# Fitting a minibinder to a charged surface on RuvB

How do you grip a surface where clustered arginines, acidic side chains and hydrophobic patches lie close together? Covering a charge strips away its water, and a binder has to repay that cost. That is the problem at this site on bacterial RuvB, a subunit of the Holliday junction branch migration complex.

Target: MTSPLRDRFGIVQRLEFYQVADLQHIVGRSARYMGLEMSEEGAFEVAKRSRGTPRIANRLLRRVRDFAEVKHDGTISVEIAAQALDMLNVDAEGFDYMDRKLLLAVLDKFFGGPVGLDNLAAAIGEERETIEDVLEPYLIQQGFLQRTPRGRMATVRAWNHFGITPPAMP

Starting minibinder: SEPVRETIPVIVPEDITEDEILEIIDESDDEVERRYGIFTNARVVRRERDEDGNKVLRLLVVN

Modelled complex:
């Protein structure tokens, strides 16, 4: 098993998530193609909540468009984008339920880590492969979680996202 | 709101492309949103074979 690629995980594991600035540019271009007026700050807000994924960004942009056409004059400011996304219960960093469950387990149950994969899997009731191969790559790439020799650790960015004061460190 | 977590198996062609997989993911999210009014983020958690040898994507659908 020295291949860098496994049938189960090879293609999914090598997908790169876009940085927010790059995704902001994509959102702005997509808005122009839709004939929408969107501020740079509005495009950033959509991008920030899109989990680094153009597919999700375009889905969110369409929902923001629909909100703006019904509730407002169709110009999309940061305030309008945020209102639309909050109504959809879209997390400020685009986390879904499983992202939040994983991070909160590390933060609350394991005091920010380090925590081993087996203990984390048991704590949240998920398969080790789902955590390691599906949930963690985005969180690690975006700087919310780290894999260390002693296990998984949450970062300052994760503490800040949930508004939780880290416990005192030795 | 109530959390949504479902795993959905989808039989796919042997030569399925990554773009076609993304379309399946979009269709799954669109169907859930159309049926229940819930914005979800579907993703592939496993690629496997069923008892008949078919290639199967296991999707995790969560809000």
């Amino acid at each position: 098993m020295t291949s860098p690629l496994r049938d189960r995980f090879g293609i999914v594991q090598r997908l790169e998530f876009y940085q927010v600035a790059d995704l902001q540019h994509i959102v702005g271009r997509s808005a122009r193609y839709m004939g929408l007026e969107m501020s740079e700050e509005g495009a950033f807000e959509v991008a920030k909540r899109s989990r680094g994924t153009p597919r999700i960004a375009n889905r969110l942009l369409r929902r923001v468009r629909d909100f703006a056409e019904v509730k407002h004059d169709g110009t999309i400011s940061v305030e309008i984008a945020a209102q639309a996304l909050d109504m959809l219960n879209v997390d400020a960093e685009g986390f879904d339920y499983m992202d939040r469950k994983l991070l909160l387990a590390v933060l609350d149950k394991f005091f920010g880590g380090p925590v081993g994969l087996d203990n984390l899997a048991a704590a949240i009731g998920e398969e080790r492969e789902t955590i390691e191969d599906v949930l963690e790559p985005y969180l690690i790439q975006q700087g919310f979680l780290q894999r260390t020799p002693r296990g998984r650790m949450a970062t300052v960015r994760a503490w800040n996202h949930f508004g939780i004061t880290p416990p005192a460190m030795p | 709101s109530e959390p949504v977590r479902e795993t959905i198996p989808v039989i796919v062609p042997e030569d399925i492309t990554e773009d076609e997989i993304l379309e399946i993911i979009d269709e799954s999210d669109d169907e859930v949103e159309r049926r229940y009014g819930i914005f979800t983020n579907a993703r592939v958690v496993r690629r496997e074979r069923d008892e008949d040898g078919n290639k199967v994507l296991r999707l995790l659908v969560v809000n």

All structures and binding effects here are computed predictions, not measurements. Each trial starts from the best design so far.

## Trial 1: L22D

Leu22, in binder helix 1, only grazes target Arg55. After L22D, the binder is predicted to bind far more tightly, so the mutation stays. Asp22 rests against Arg55, binder Asp26 gains contact with target Arg59 and a salt bridge to Arg62, and binder Asp30 pairs with Arg59. Extra negative charge probably draws the helix toward these arginines.

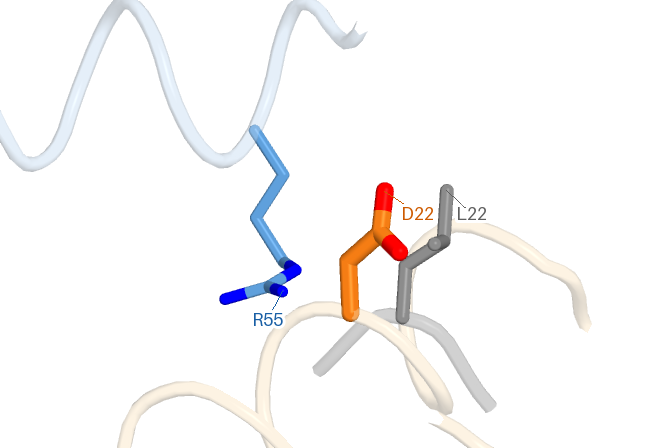
L22D beside target Arg55, with the old side chain gray, the new one orange and target residues blue. These views use one predicted model apiece and draw its polar contacts as dashes; only those that persist from model to model count as bonds in the text.

## Trial 2: I25E+K55I+V56Y

Binder Ile25 leans on target Arg55, while Lys55 and Val56 in binder strand 3 have no stable partners. The variant is dropped, with much worse predicted binding. No reliable bound arrangement emerges. Losing hydrophobic contact at 25 may matter, but the strand mutations could too.

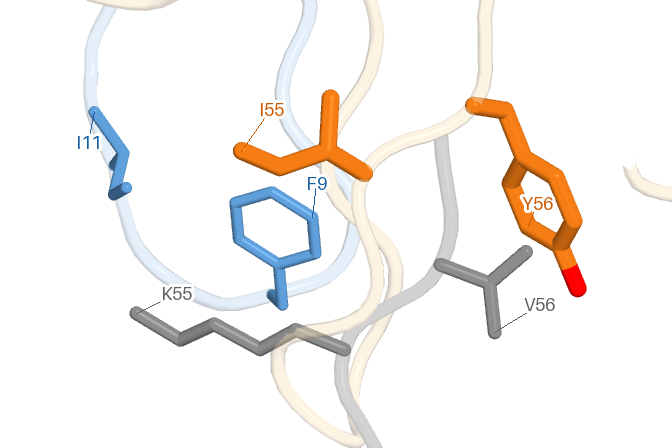
K55I and V56Y overlaid on the earlier pose, with target Phe9 and Ile11.

## Trial 3: P3L+D22S+D26Q

Binder Pro3 touches target Tyr97, Asp22 touches target Arg55, and Asp26 forms salt bridges to target Arg55 and Arg62. Put simply, these mutations make the modelled binder stick far less tightly. Its placement becomes uncertain, plausibly because acids facing the arginines are gone, though P3L may contribute.

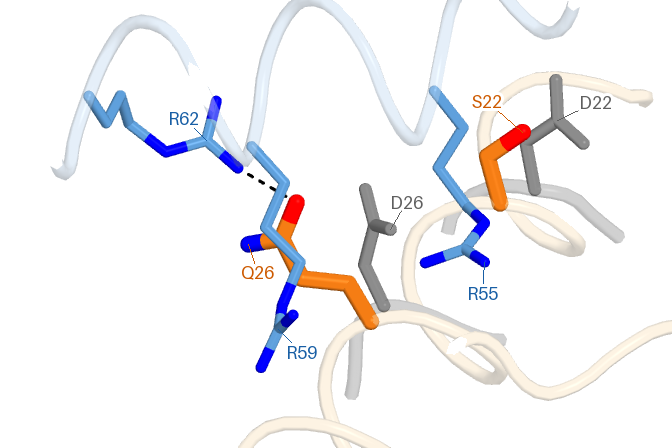
D22S and D26Q with target Arg55, Arg59 and Arg62.

## Trial 4: I25Q+K55S+V56M

Of these binder positions, only Ile25 steadily touches the target, at Arg55. After the mutations, binding is predicted to be much looser, and no dependable complex forms. Glutamine, like glutamate, may be too polar here, but neither is tested alone.

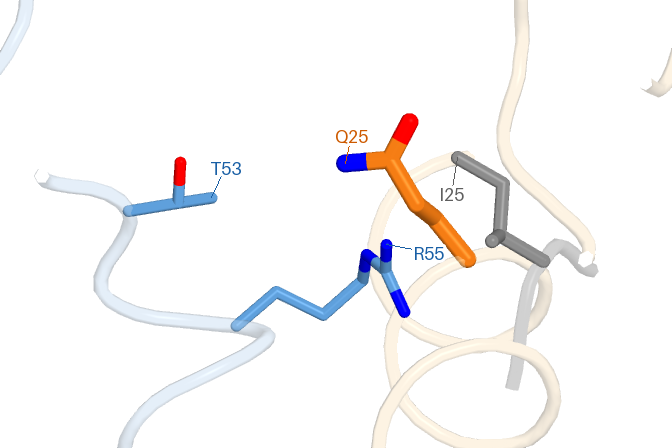
I25Q overlaid on the earlier pose, with target Thr53 and Arg55.

## Trial 5: D22R+R47A+E48D

Binder Asp22 lies against target Arg55. In strand 2, Arg47 brushes target Asp7, and Glu48 has no lasting contact. This variant is set aside, as it is predicted to bind worse.

Asp48 now touches target Phe9, but Arg22 hardly reaches Arg55, and the contacts binder Asp26 and Asp30 gained in trial 1 disappear. Repulsion between Arg22 and the target's arginines is a likely cause.

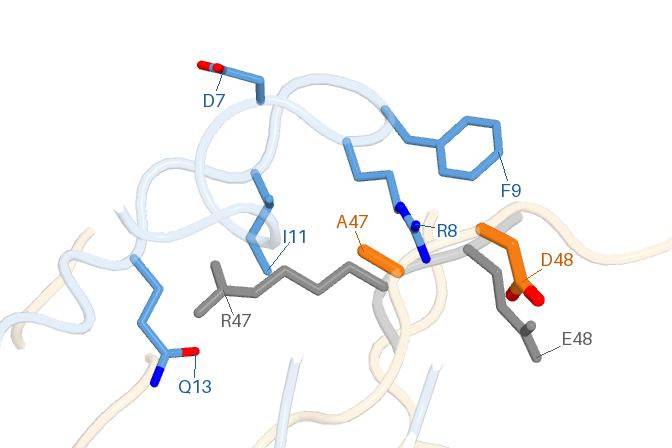
R47A and E48D with target Asp7, Arg8, Phe9 and Ile11.

## Trial 6: A42D+R47W+E48I

In binder strand 2, Ala42 makes a backbone hydrogen bond to target Arg55, while Arg47 and Glu48 offer little contact. In short, the combination is expected to stick far less tightly. With no trustworthy pose, the cause is unclear, although aspartate may not fit where alanine sits.

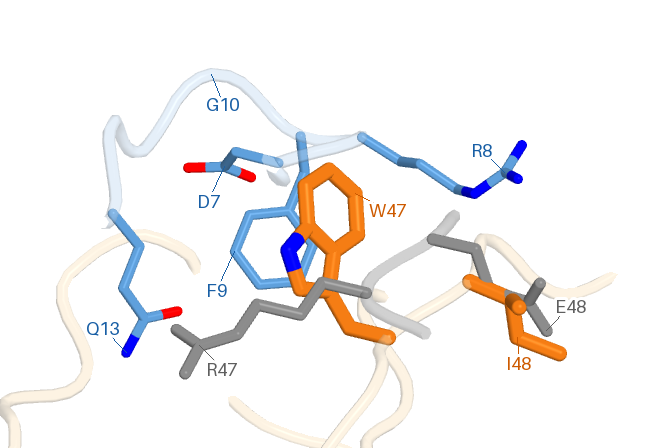
R47W and E48I overlaid on the earlier pose, with target Asp7, Arg8 and Phe9.

## Trial 7: R5N+E33D+E48R

Binder Arg5 pairs with target Glu126, and binder Glu33 with target Arg59 and Arg63. Glu48 has no regular partner. After these mutations, predicted binding is much weaker, and the docking is unresolved. Asparagine removes a charge and aspartate shortens an acid's reach, so salt bridges could suffer in either place.

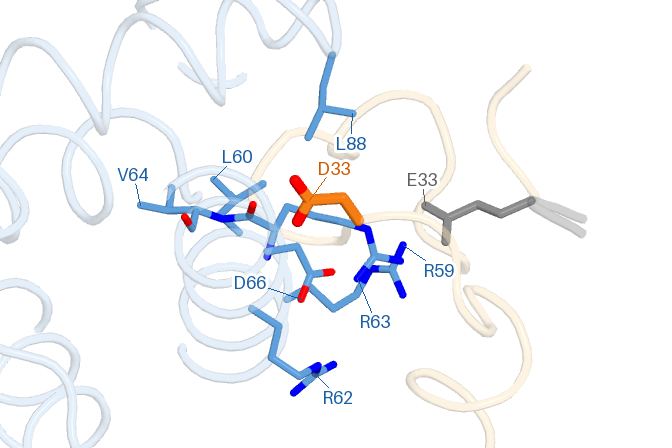
E33D overlaid on the earlier pose, with target residues including Arg59, Arg62 and Arg63.

## Trial 8: I25L+I38V

Binder Ile25 contacts target Arg55, and loop residue Ile38 has no consistent target contact. The I25L+I38V variant is a keeper, predicted to bind better.

Leu25 still meets Arg55, and Val38 stays unengaged. Some contacts even lapse, including salt bridges from binder Asp26 to target Arg62 and binder Asp30 to target Arg63, so the contacts do not explain the gain.

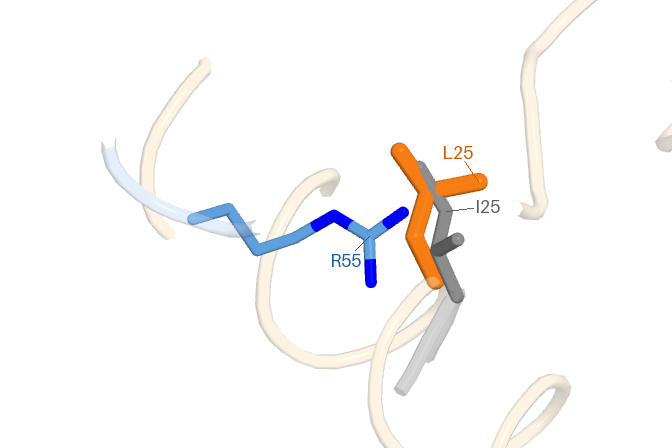
I25L beside target Arg55.

## Trial 9: R5N+V45Y+N63E

Binder Arg5 pairs with target Glu126, Val45 sits on target Val134, and Asn63 skims target Asp96, Tyr97 and Arg100. Put simply, the predicted grip is far weaker. No clear pose remains. Tyrosine might crowd Val134, or the lost Arg5 charge might matter.

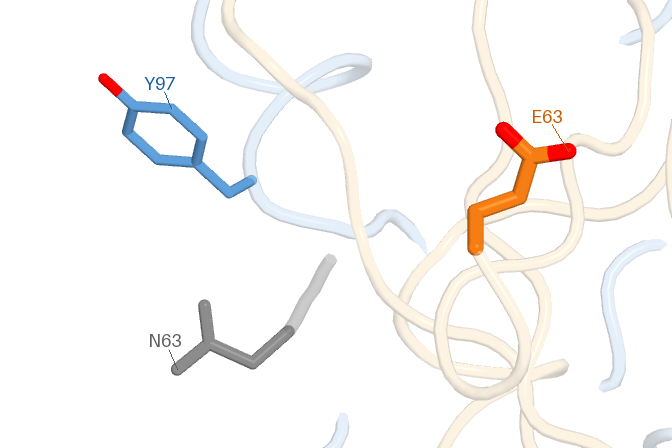
N63E overlaid on the earlier pose, with target Tyr97.

## Trial 10: R5H+T40W+N41M

Besides the Arg5 salt bridge, this involves binder Thr40, with its backbone hydrogen bond to target Arg59, and Asn41, which touches target Ile56. After the mutations, the binder is expected to bind much more loosely. It cannot be placed reliably. Tryptophan's bulk and histidine's weak charge are both suspects.

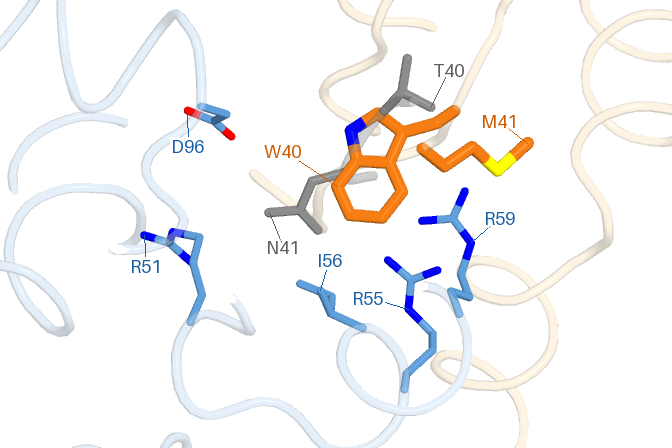
T40W and N41M overlaid on the earlier pose, with target Ile56, Arg59 and Asp96.

## Trial 11: F39K

Phe39, in a binder loop, nestles against target Arg59, Leu60 and Val90. The F39K variant is discarded, with far worse computed binding. No convincing complex results. Lysine probably brings an unwelcome positive charge to a partly hydrophobic spot beside arginines.

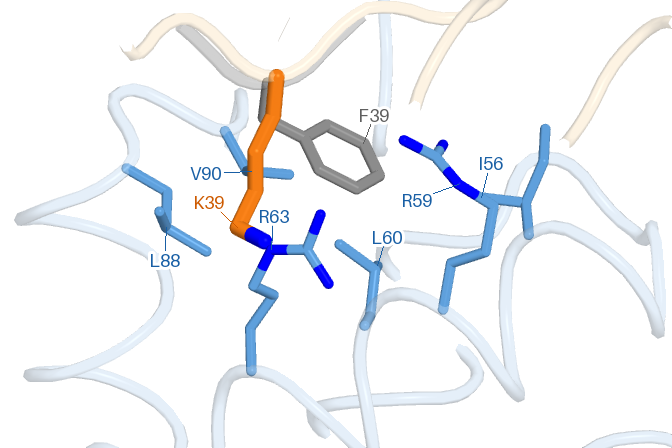
F39K overlaid on the earlier pose, with target Arg59, Leu60, Arg63 and Val90.

## Trial 12: T40D+N41D

Binder Thr40 and Asn41 meet target Arg59 and Ile56, respectively. In plain terms, T40D+N41D is predicted to loosen the hold greatly. The bound geometry is undetermined. Adjacent acids might distort the loop or repel target Asp96, despite the arginines nearby.

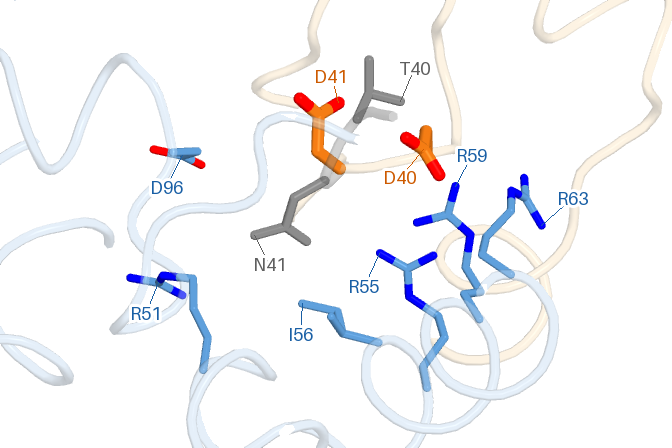
T40D and N41D overlaid on the earlier pose, with target Ile56, Arg59 and Asp96.

## Trial 13: L25K+E33F

Binder Leu25 rests on target Arg55, and Glu33 bridges target Arg59 and Arg63. After L25K+E33F, modelled binding is far looser, without a credible pose. Adding a positive charge while removing an acid likely spoils the helix's match to the arginines.

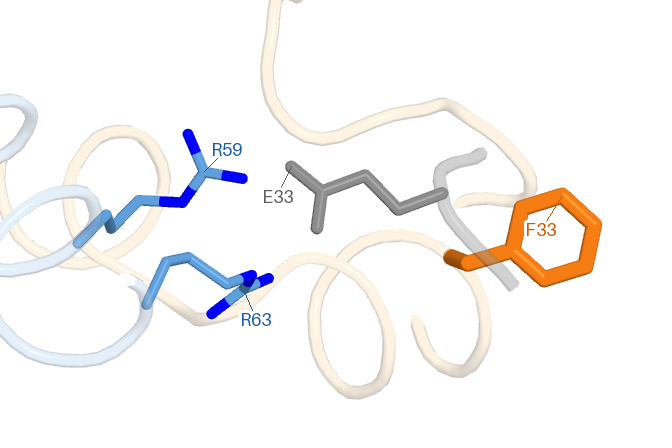
E33F overlaid on the earlier pose, with target Arg59 and Arg63.

## Trial 14: D29S+F39N+R49Q

Binder Asp29 forms salt bridges to target Arg55 and Arg59, Phe39 covers target Arg59, Leu60 and Val90, and Arg49 has no steady partner. The variant is predicted to bind better and is carried forward.

Ser29 hydrogen-bonds to Arg59, while Asn39 only grazes the target. Binder Asp22 gains a salt bridge to Arg55, and Asp26 a backbone hydrogen bond to Arg59. Against that, binder Thr40 and Asn41 release target Arg59 and Ile56, and binder Arg5 nears the like charge of target Lys101. The helix may seat better, but no single mutation can take the credit.

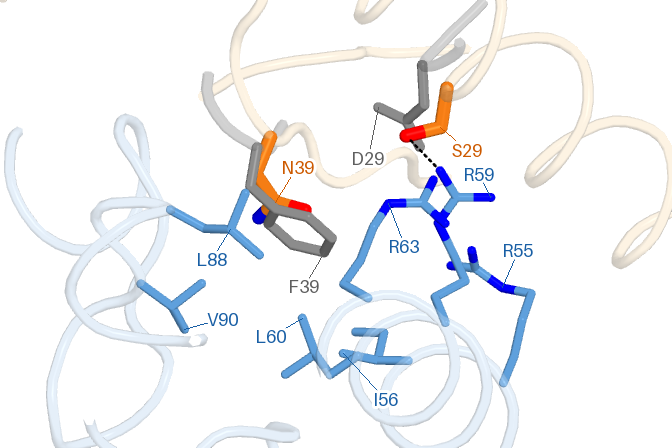
D29S and F39N with target Arg55, Arg59, Leu60 and Val90.

## Trial 15: Q49L

Gln49, in binder strand 2, makes no persistent target contact. Put simply, Q49L is predicted to make the binder stick far less tightly. Leu49 finds no partner either, yet binder Asp26 loses its packing and backbone hydrogen bond with target Arg59. The effect looks indirect, and local contacts do not explain it.

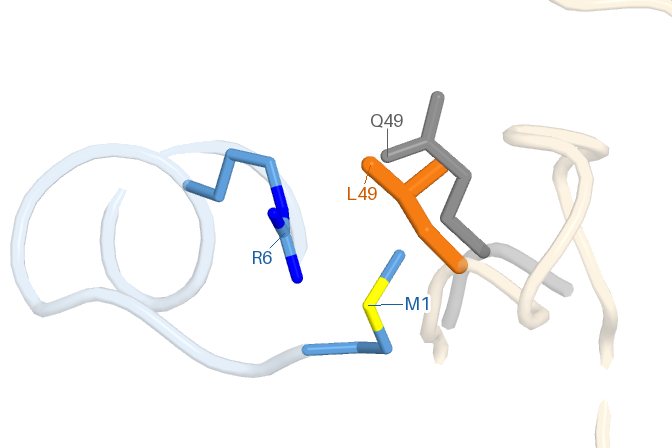
Q49L with target Met1 and Arg6.

## Trial 16: V45I

Binder Val45, in strand 2, touches target Val134. After V45I, the binder is expected to bind about as before, so valine stays. Ile45 also reaches target Thr130, suggesting room for the extra carbon but little reward.

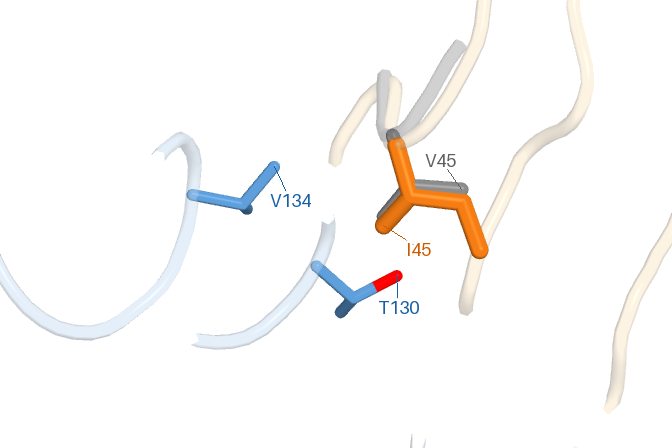
V45I with target Thr130 and Val134.

## What this target wants

The best design overall comes from trial 14 and carries L22D+I25L+D29S+I38V+F39N+R49Q. It is predicted to bind far better than the start, with a confidently modelled interface.

Final sequence: SEPVRETIPVIVPEDITEDEIDEILDESSDEVERRYGVNTNARVVRREQDEDGNKVLRLLVVN

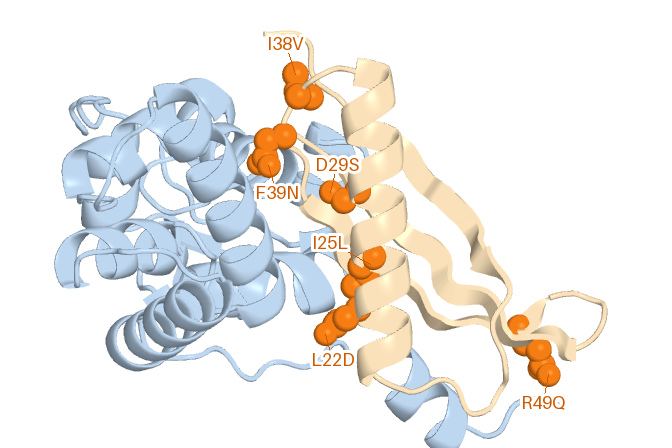
The final complex, with the target pale blue, the binder pale orange and side chains that differ from the start as orange spheres.

The predictions favor an acidic helix facing target Arg55, Arg59 and Arg63. Binder Asp22, Asp26, Asp30 and Glu33 supply the salt bridges, with aliphatic Leu25 against Arg55 and a small polar residue sufficient at 29. Only Asp22's benefit is isolated by a single mutation.

Elsewhere the charges reverse: binder Arg5, Arg43, Arg46 and Arg58 meet the target acids Asp96, Asp99, Glu126, Glu127 and Glu129. Valine or isoleucine at binder position 45 suits target Val134, while nonpolar Pro3, Leu60 and Val62 on the binder cover target Tyr97 and Met98. Binder Ala42 and Asn63 add backbone hydrogen bonds.

The predictions disfavor lysine at binder position 39, although an aromatic ring is not essential there. They also disfavor paired aspartates at 40 and 41, and leucine at 49. Less certainly, since the evidence comes from combined mutations, they argue against positive charge at 22, polar or charged residues at 25, and replacing Arg5 or Glu33.